The starting design was a nanobody of 117 residues, and the model could not place it with confidence anywhere on its target, the Rus Holliday junction resolvase. All structures and outcomes described here are computed predictions, plausible but untested by experiment.

Target sequence: MISISVPLPAKELSPNARVHWRVKARATKSARENAFAAAIVHGKPMWKAASVLCVFTFKDKRSRDRDNLLSSLKAVFDGLADAGVVANDSALTYKPVEITAPDKANPRVVIYIEETK

Starting nanobody: QVQLQESGGGLVQAGGSLRLSCKASGILFSMIATTWYRQAPGKERELVALILSSGNTYTVDSVKGRFTISRDNVQNTVYLEMNNLKPEDTAVYYCNARKSRGYYDYWGQGTQVTVSS

Predicted complex (target, then binder):
């Protein structure tokens, strides 16, 4: 099992965001590289199939659309493939997202990845 | 079409310094993340340092303060400055670059660094 911590996804990465393509492209590249850097220290297992559990910690208790949370992490999952955790993000199976109690000092997403048969 | 060429290795006394270079053709280092790895005899290949397309860098704890990764975008070259070398730094050093999607890894042939006591 591998775990990584990344920042909460930029609002531009929400599937509902209406932003200029350059803004979205910049946010996508940043998120992908951050995930790559966080993952590459764990080696390159090249798992053929893996499950992910994404655990969100926000600054506050506001209600969030859980379907949009996972979609906002597409660049992060691409970064896992870049780092050699899996061959590509199609190897990933997604567990239901979890949301923790708020943490104003350290909002984040912790992603747990483990090989499946 | 993508080629990476490492240079700058050699034999050096403990406490000495070397600068490794990785020159690329067919890809721009300014557009991708680049890593240095090393492999000592009988050991697994291990991460040493990385530089993101943004210019942000990371070095592993065992070489922190002694090794510095940098990039020259005009020369399309990534460097590893190695100072205060120790015998345990003896290894073949590899430059690695990844064009988007994790399956398209590019590796140099490696450069030998030997640190005598």
């Amino acid at each position: 099992m591998i775990s990584i911590s990344v920042p909460l996804p930029a609002k531009e990465l929400s599937p509902n965001a209406r932003v200029h393509w350059r803004v979205k492209a910049r946010a996508t590249k940043s998120a992908r590289e951050n995930a790559f850097a966080a993952a590459i220290v764990h080696g390159k297992p090249m798992w053929k199939a893996a499950s992910v559990l994404c655990v969100f910690t926000f600054k506050d208790k506001r209600s969030r659309d859980r379907d949009n949370l996972l979609s906002s992490l597409k660049a992060v999952f691409d970064g896992l493939a870049d780092a050699g955790v899996v061959a590509n993000d199609s190897a990933l199976t997604y567990k239901p997202v979890e949301i923790t109690a708020p943490d104003k000092a350290n909002p984040r997403v912790v992603i747990y990845i483990e090989e499946t048969k | 079409q993508v080629q990476l060429q490492e240079s700058g290795g050699g034999l050096v006394q403990a406490g000495g310094s070397l600068r490794l270079s990785c020159k690329a053709s067919g890809i721009l280092f300014s557009m991708i993340a680049t890593t240095w790895y090393r492999q000592a005899p009988g050991k697994e290949r291990e991460l040493v340092a990385l530089i993101l397309s943004s210019g942000n860098t990371y070095t592993v704890d065992s070489v922190k303060g002694r090794f510095t990764i940098s990039r020259d975008n005009v020369q399309n070259t990534v460097y590893l400055e190695m100072n205060n070398l120790k015998p345990e730094d003896t290894a073949v050093y590899y430059c690695n670059a990844r064009k988007s999607r994790g399956y398209y890894d590019y590796w140099g042939q490696g450069t030998q660094v030997t640190v005598s006591s």

Residues are numbered sequentially along each chain, not by an antibody scheme. Every mutation was made in the binder, on the best design so far, called the current lead.

In terms of predicted binding, T35R in CDR1 with N96L in CDR3 was a step backward from the starting design. A small polar side chain became long and positive, and an amide became a hydrocarbon. Neither design had a reliable placement, so contacts could not explain the decline.

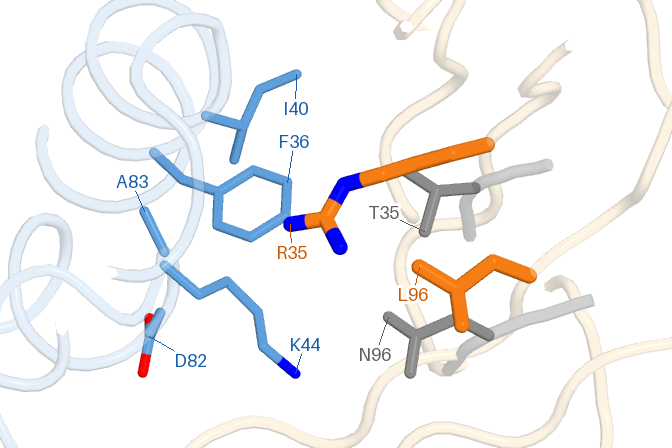
T35R and N96L near target F36, I40, K44 and D82, with old side chains in gray, new ones in orange and target residues in blue. In every panel, a dashed line is a polar contact in that particular model; the text counts only contacts that most of the models share.

With R98E and G102T, both in CDR3, the binder was expected to hold the target less avidly. The first mutation reversed a charge, and the second put a branched residue in place of a flexible glycine. The pose remained uncertain, and the starting design stayed the current lead.

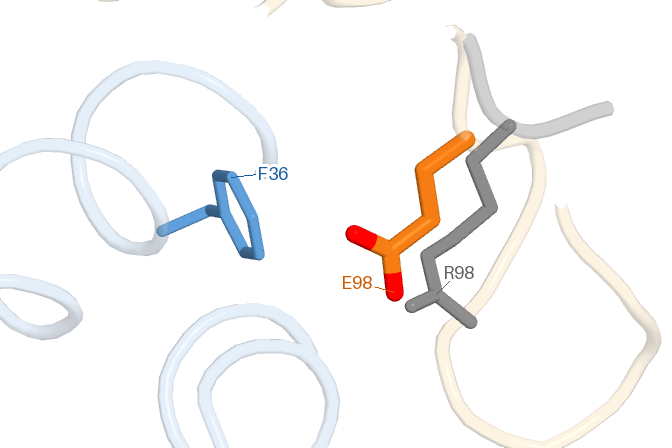
R98E beside target F36, with the old binder laid onto the new pose.

The variant with I32F in CDR1 and R101E in CDR3 was predicted to be affinity-lowering. It enlarged a hydrophobic side chain and turned another arginine into an acid. Again there was no dependable interface to interpret, and both mutations were dropped.

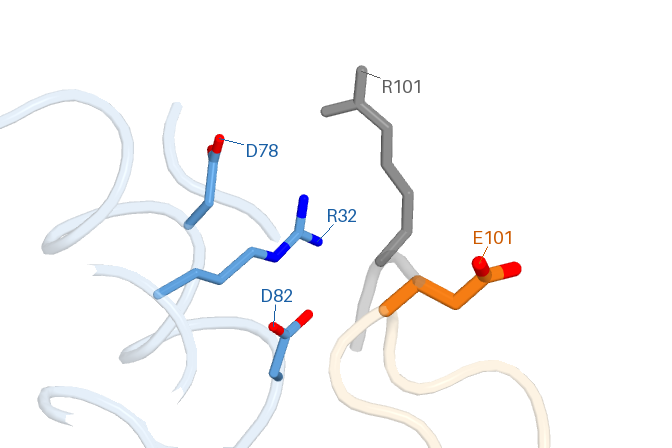
R101E with target R32, D78 and D82.

Introducing Y58R in CDR2 and Y104I in CDR3 gave an improvement in modelled binding. The nanobody now took up a defined pose, with its R58 resting against A37 on a target helix, while its I104 made no lasting contact. Arginine has a long hydrocarbon stem that can cover a small residue like alanine while its charged tip stays in water. That may have helped, but the two mutations were not tested separately. This variant became the current lead.

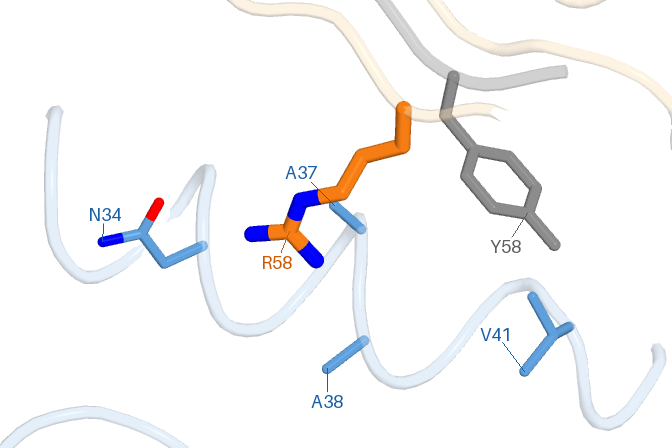
Y58R with target N34, A37, A38 and V41.

Next came T35N, S53K and G102Y, one in each CDR. Together they hurt predicted binding severely. In the current lead, binder S53 formed a hydrogen bond to target E33, while binder T35 and G102 grazed target I40 and D82, respectively. The variant lost its defined pose. A lysine near a glutamate looks attractive on paper, but lysine and tyrosine may have needed more room than these sites offered.

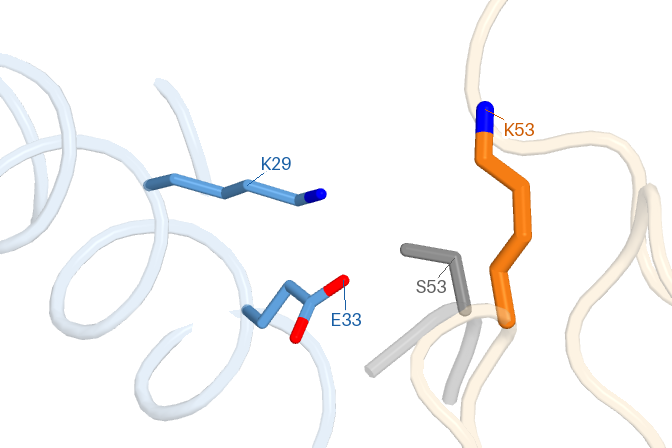
S53K with target K29 and E33.

For computed binding, A33F in CDR1 with R58S in CDR2 was a long step backward. Binder A33 had lain against target F36, and binder R58 against target A37, but the variant could no longer be placed reliably. A ring in place of a methyl group may have crowded the target's phenylalanine, and serine may have been too short to replace the arginine.

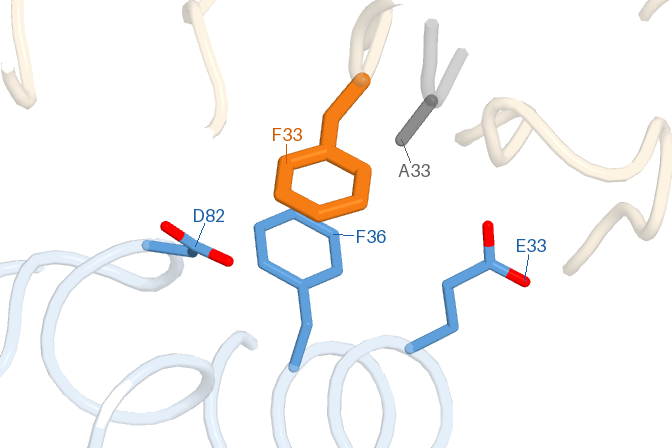
A33F with target E33, F36 and D82.

With A33W and S53Y, the binder was predicted to bind less avidly. Large aromatics replaced the alanine that met target F36 and the serine that bonded to target E33, and the pose again became uncertain. Both rings tried at binder position 33 had now fared poorly, which suggested a tight space, although each had come with a second mutation.

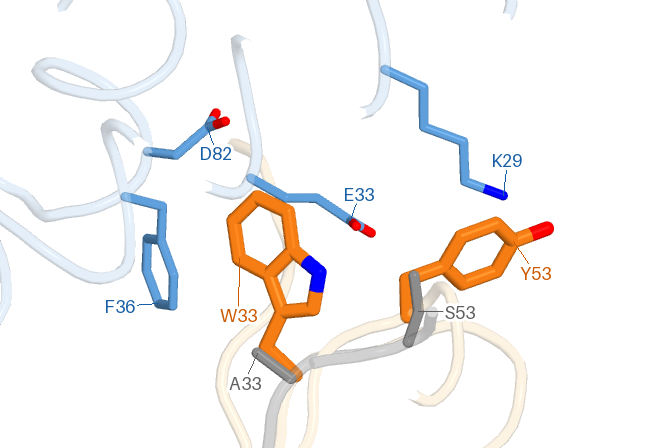
A33W and S53Y with target K29, E33, F36 and D82.

The variant combining L52F in CDR2 with Y103W and I104L in CDR3 was modelled as affinity-enhancing. Binder F52 kept the leucine's contacts with target E33 and F36 but gave up A37. Binder W103, like the tyrosine before it, lay against the target loop residues M46 and A87. It traded a hydrogen bond to the backbone of target A87 for one to that of A81, and added a backbone hydrogen bond with target K44. Binder position 104 still had no steady partner.

Elsewhere, binder I32 settled against target F36 and D82, and binder N56 took over from S53 in bonding to target E33. The gain could not be assigned to one mutation, and all three passed into the current lead.

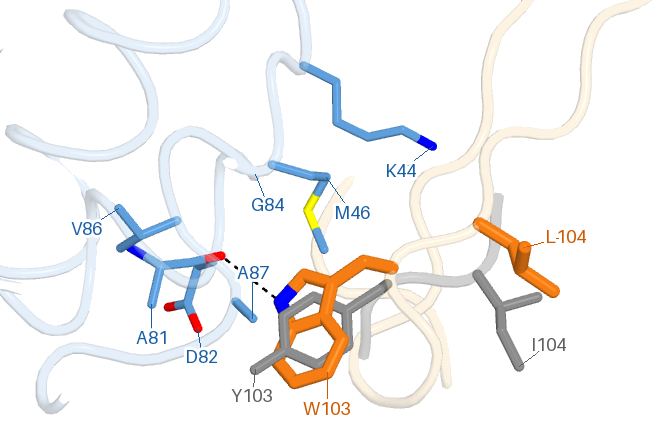
Y103W and I104L with target K44, M46, A81 and A87.

Introducing W103N and D105A into CDR3 brought a decline in predicted binding. The short N103 still reached target M46, but lost the contact with A87 and the hydrogen bonds with K44 and A81. Binder D105 had formed a salt bridge with target K44, whereas alanine only brushed it. Binder R98 gained a contact with that lysine, which apparently did not make up for the lost reach and charge pairing.

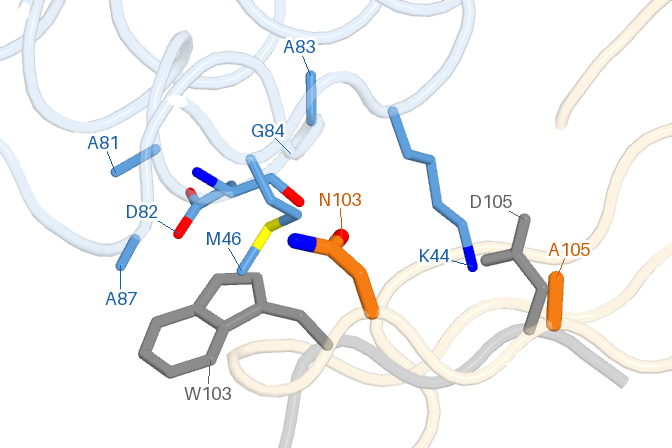
W103N and D105A with target K44, M46, A81 and A87.

Consider R58S with D105Q. This pair did great harm to modelled binding. In the current lead, binder R58 covered target A37 and hydrogen-bonded to target N34, while binder D105 paired with target K44. The variant had no trustworthy pose. Serine lacks arginine's length and glutamine lacks aspartate's charge, so two separate anchors were probably weakened at once.

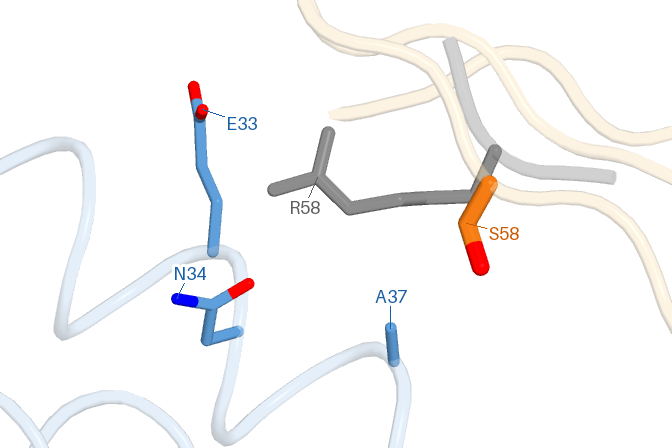
R58S with target E33, N34 and A37.

In terms of predicted binding, W103R with L104I was a large improvement over the current lead. Binder R103 kept the backbone hydrogen bond with target K44 and the contact with M46. It also lay along target D82 and bonded to the backbones of both A81 and A87. Arginine carries several hydrogen-bond donors on a flexible stem, which plausibly suited backbone carbonyls next to an acidic residue. The restored I104 only skimmed target K44, so arginine seemed the likelier contributor, though it was not tested alone. Both mutations were carried forward.

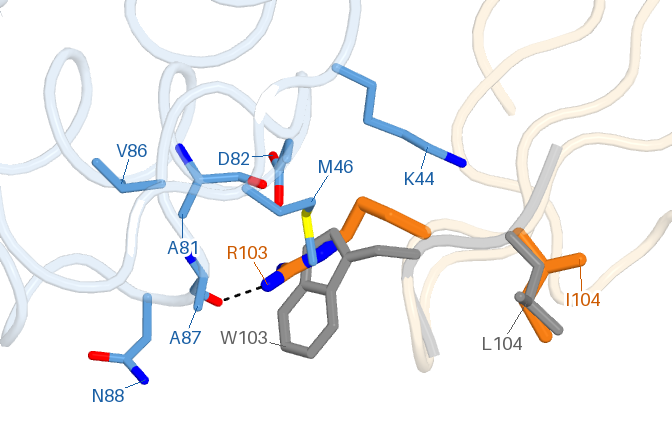
W103R and L104I with target K44, M46, A81, D82 and A87.

With F29S alone, in CDR1, the binder was expected to bind more avidly. Neither phenylalanine nor serine made steady contact with the target, so direct contacts did not explain the gain. Farther away, binder R98 came against target K44 and framework residue L47 left target V41, perhaps reflecting a small shift in how the nanobody sat. The serine joined the current lead.

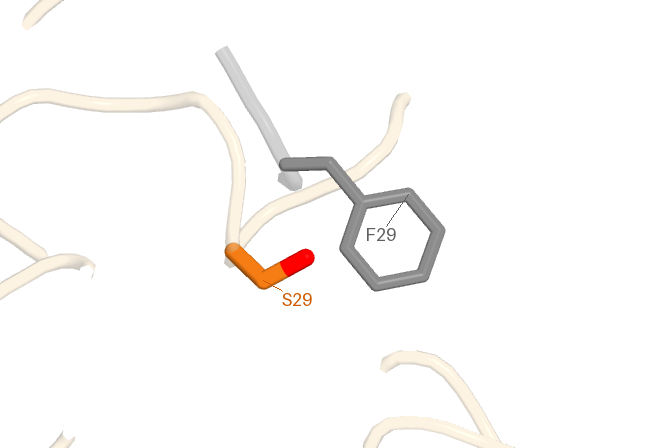
F29S, with no target residue close enough to be drawn.

The variant with I32L in CDR1 and N56S in CDR2 was computed to be affinity-lowering. Binder L32 still met target F36 and D82, and binder S56 still bonded to target E33. Binder R58 even gained a salt bridge with target E33 and a contact with A37, while binder L47 returned to target V41 and binder R98 lost its packing against target K44. These contacts offered no clear reason for the decline, a reminder that conservative substitutions can keep their partners and still cost something.

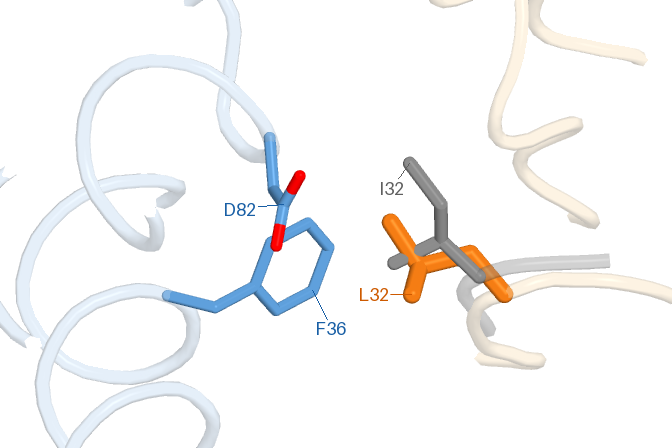
I32L with target F36 and D82.

Introducing S54W into CDR2 produced a steep decline in predicted binding. Locally it looked promising, since tryptophan kept the serine's hydrogen bond to target E33 and added packing against target K29 and E33. Binder N56 and R58 gained interactions with that glutamate too, as did binder R98 with target I40. Across the interface, however, binder R103 lost its packing against target A81 and D82 and its bond to the A81 backbone. The bulky ring may have tilted the nanobody, favoring CDR2 at the expense of CDR3.

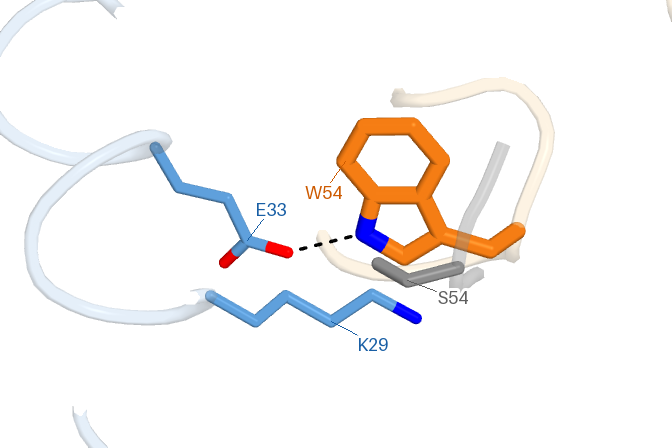
S54W with target K29 and E33.

Now take L50F in CDR2 with G102L in CDR3. The pair badly hurt modelled binding. Binder L50 had only grazed target F36, whereas F50 pressed against F36, A37 and I40, and binder R58 also gained contact with target A37. Binder G102 had lightly touched target M46, but leucine found no stable partner. Its neighbor R103 lost the hydrogen bonds with target K44 and A81. Either the ring's bulk or the loss of glycine's flexibility could have displaced CDR3.

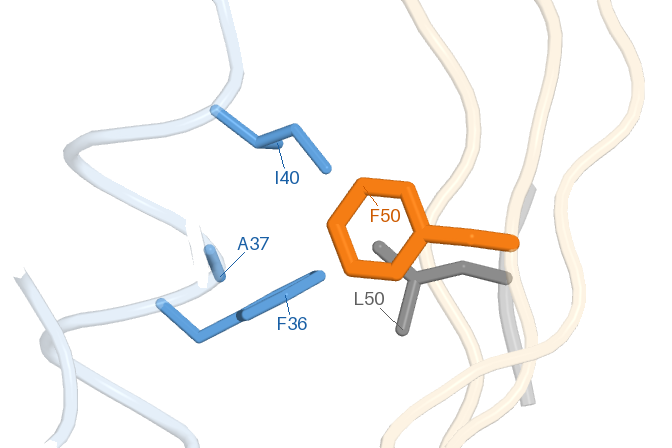
L50F with target F36, A37 and I40.

For predicted binding, L50I in CDR2 with K99A in CDR3 was an improvement over the current lead. Isoleucine turned the leucine's glancing touch on target F36 into packing against both F36 and A37. Binder L47 regained target V41, and binder N56 nestled against target E33. Isoleucine branches closer to the backbone than leucine and may have fitted the helix better without adding volume. Binder position 99 had no steady contact before or after, although removing its charge could also have mattered. Both mutations were kept.

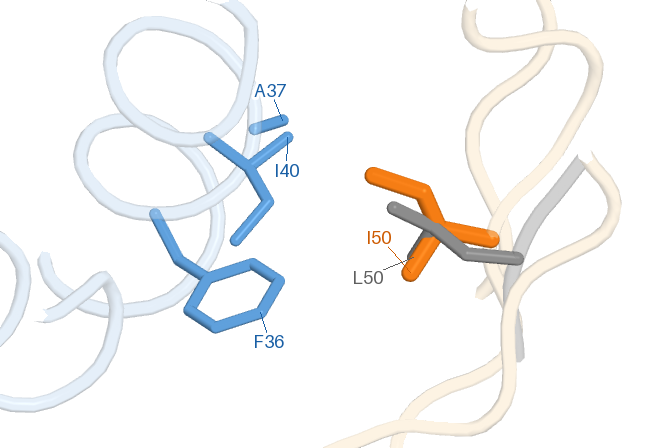
L50I with target F36, A37 and I40.

That variant was the best design overall, with a confidently modelled interface and far better predicted binding than the start. It carried F29S, L50I, L52F, Y58R, K99A, Y103R and Y104I.

Final nanobody: QVQLQESGGGLVQAGGSLRLSCKASGILSSMIATTWYRQAPGKERELVAIIFSSGNTRTVDSVKGRFTISRDNVQNTVYLEMNNLKPEDTAVYYCNARASRGRIDYWGQGTQVTVSS

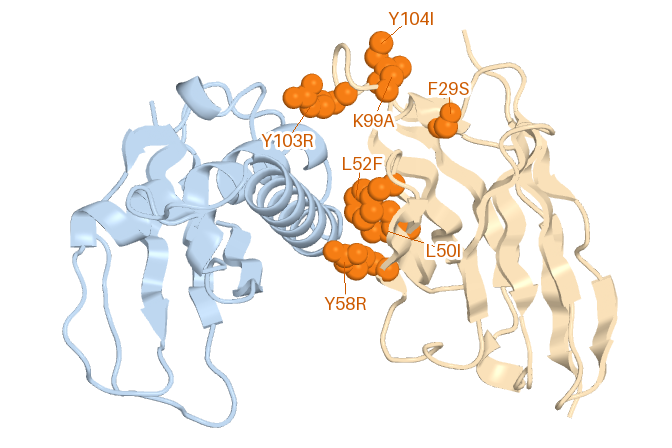
The whole final complex, with the target in pale blue, the binder in pale orange and the side chains that differ from the start as orange spheres.

Against this target, the predictions favor a closely fitted hydrophobic patch around target F36. The binder supplied it with isoleucines at 32 and 50, a small alanine at 33 and phenylalanine at 52, and its framework L47 extended the patch to target I40 and V41. Along the same helix, they favor compact hydrogen-bonding residues, binder S54 and N56, facing target E33, and a long arginine at binder position 58 reaching target N34 and A37.

In CDR3, the predictions favor arginines that bond to the target's backbone, R98 to that of D82 and A83 and R103 to that of A81, with R103 also engaging target K44 and M46. An acid at binder position 105 completes this grip by pairing with target K44.

The predictions argue against shortening binder 58 or 103, neutralizing 105, or adding bulk at 33, 50, 53, 54 or 102, although among these only the change at 54 was tested alone. Above all, they caution against extra packing on the target helix when it comes with a loss of the hydrogen bonds made by binder R103.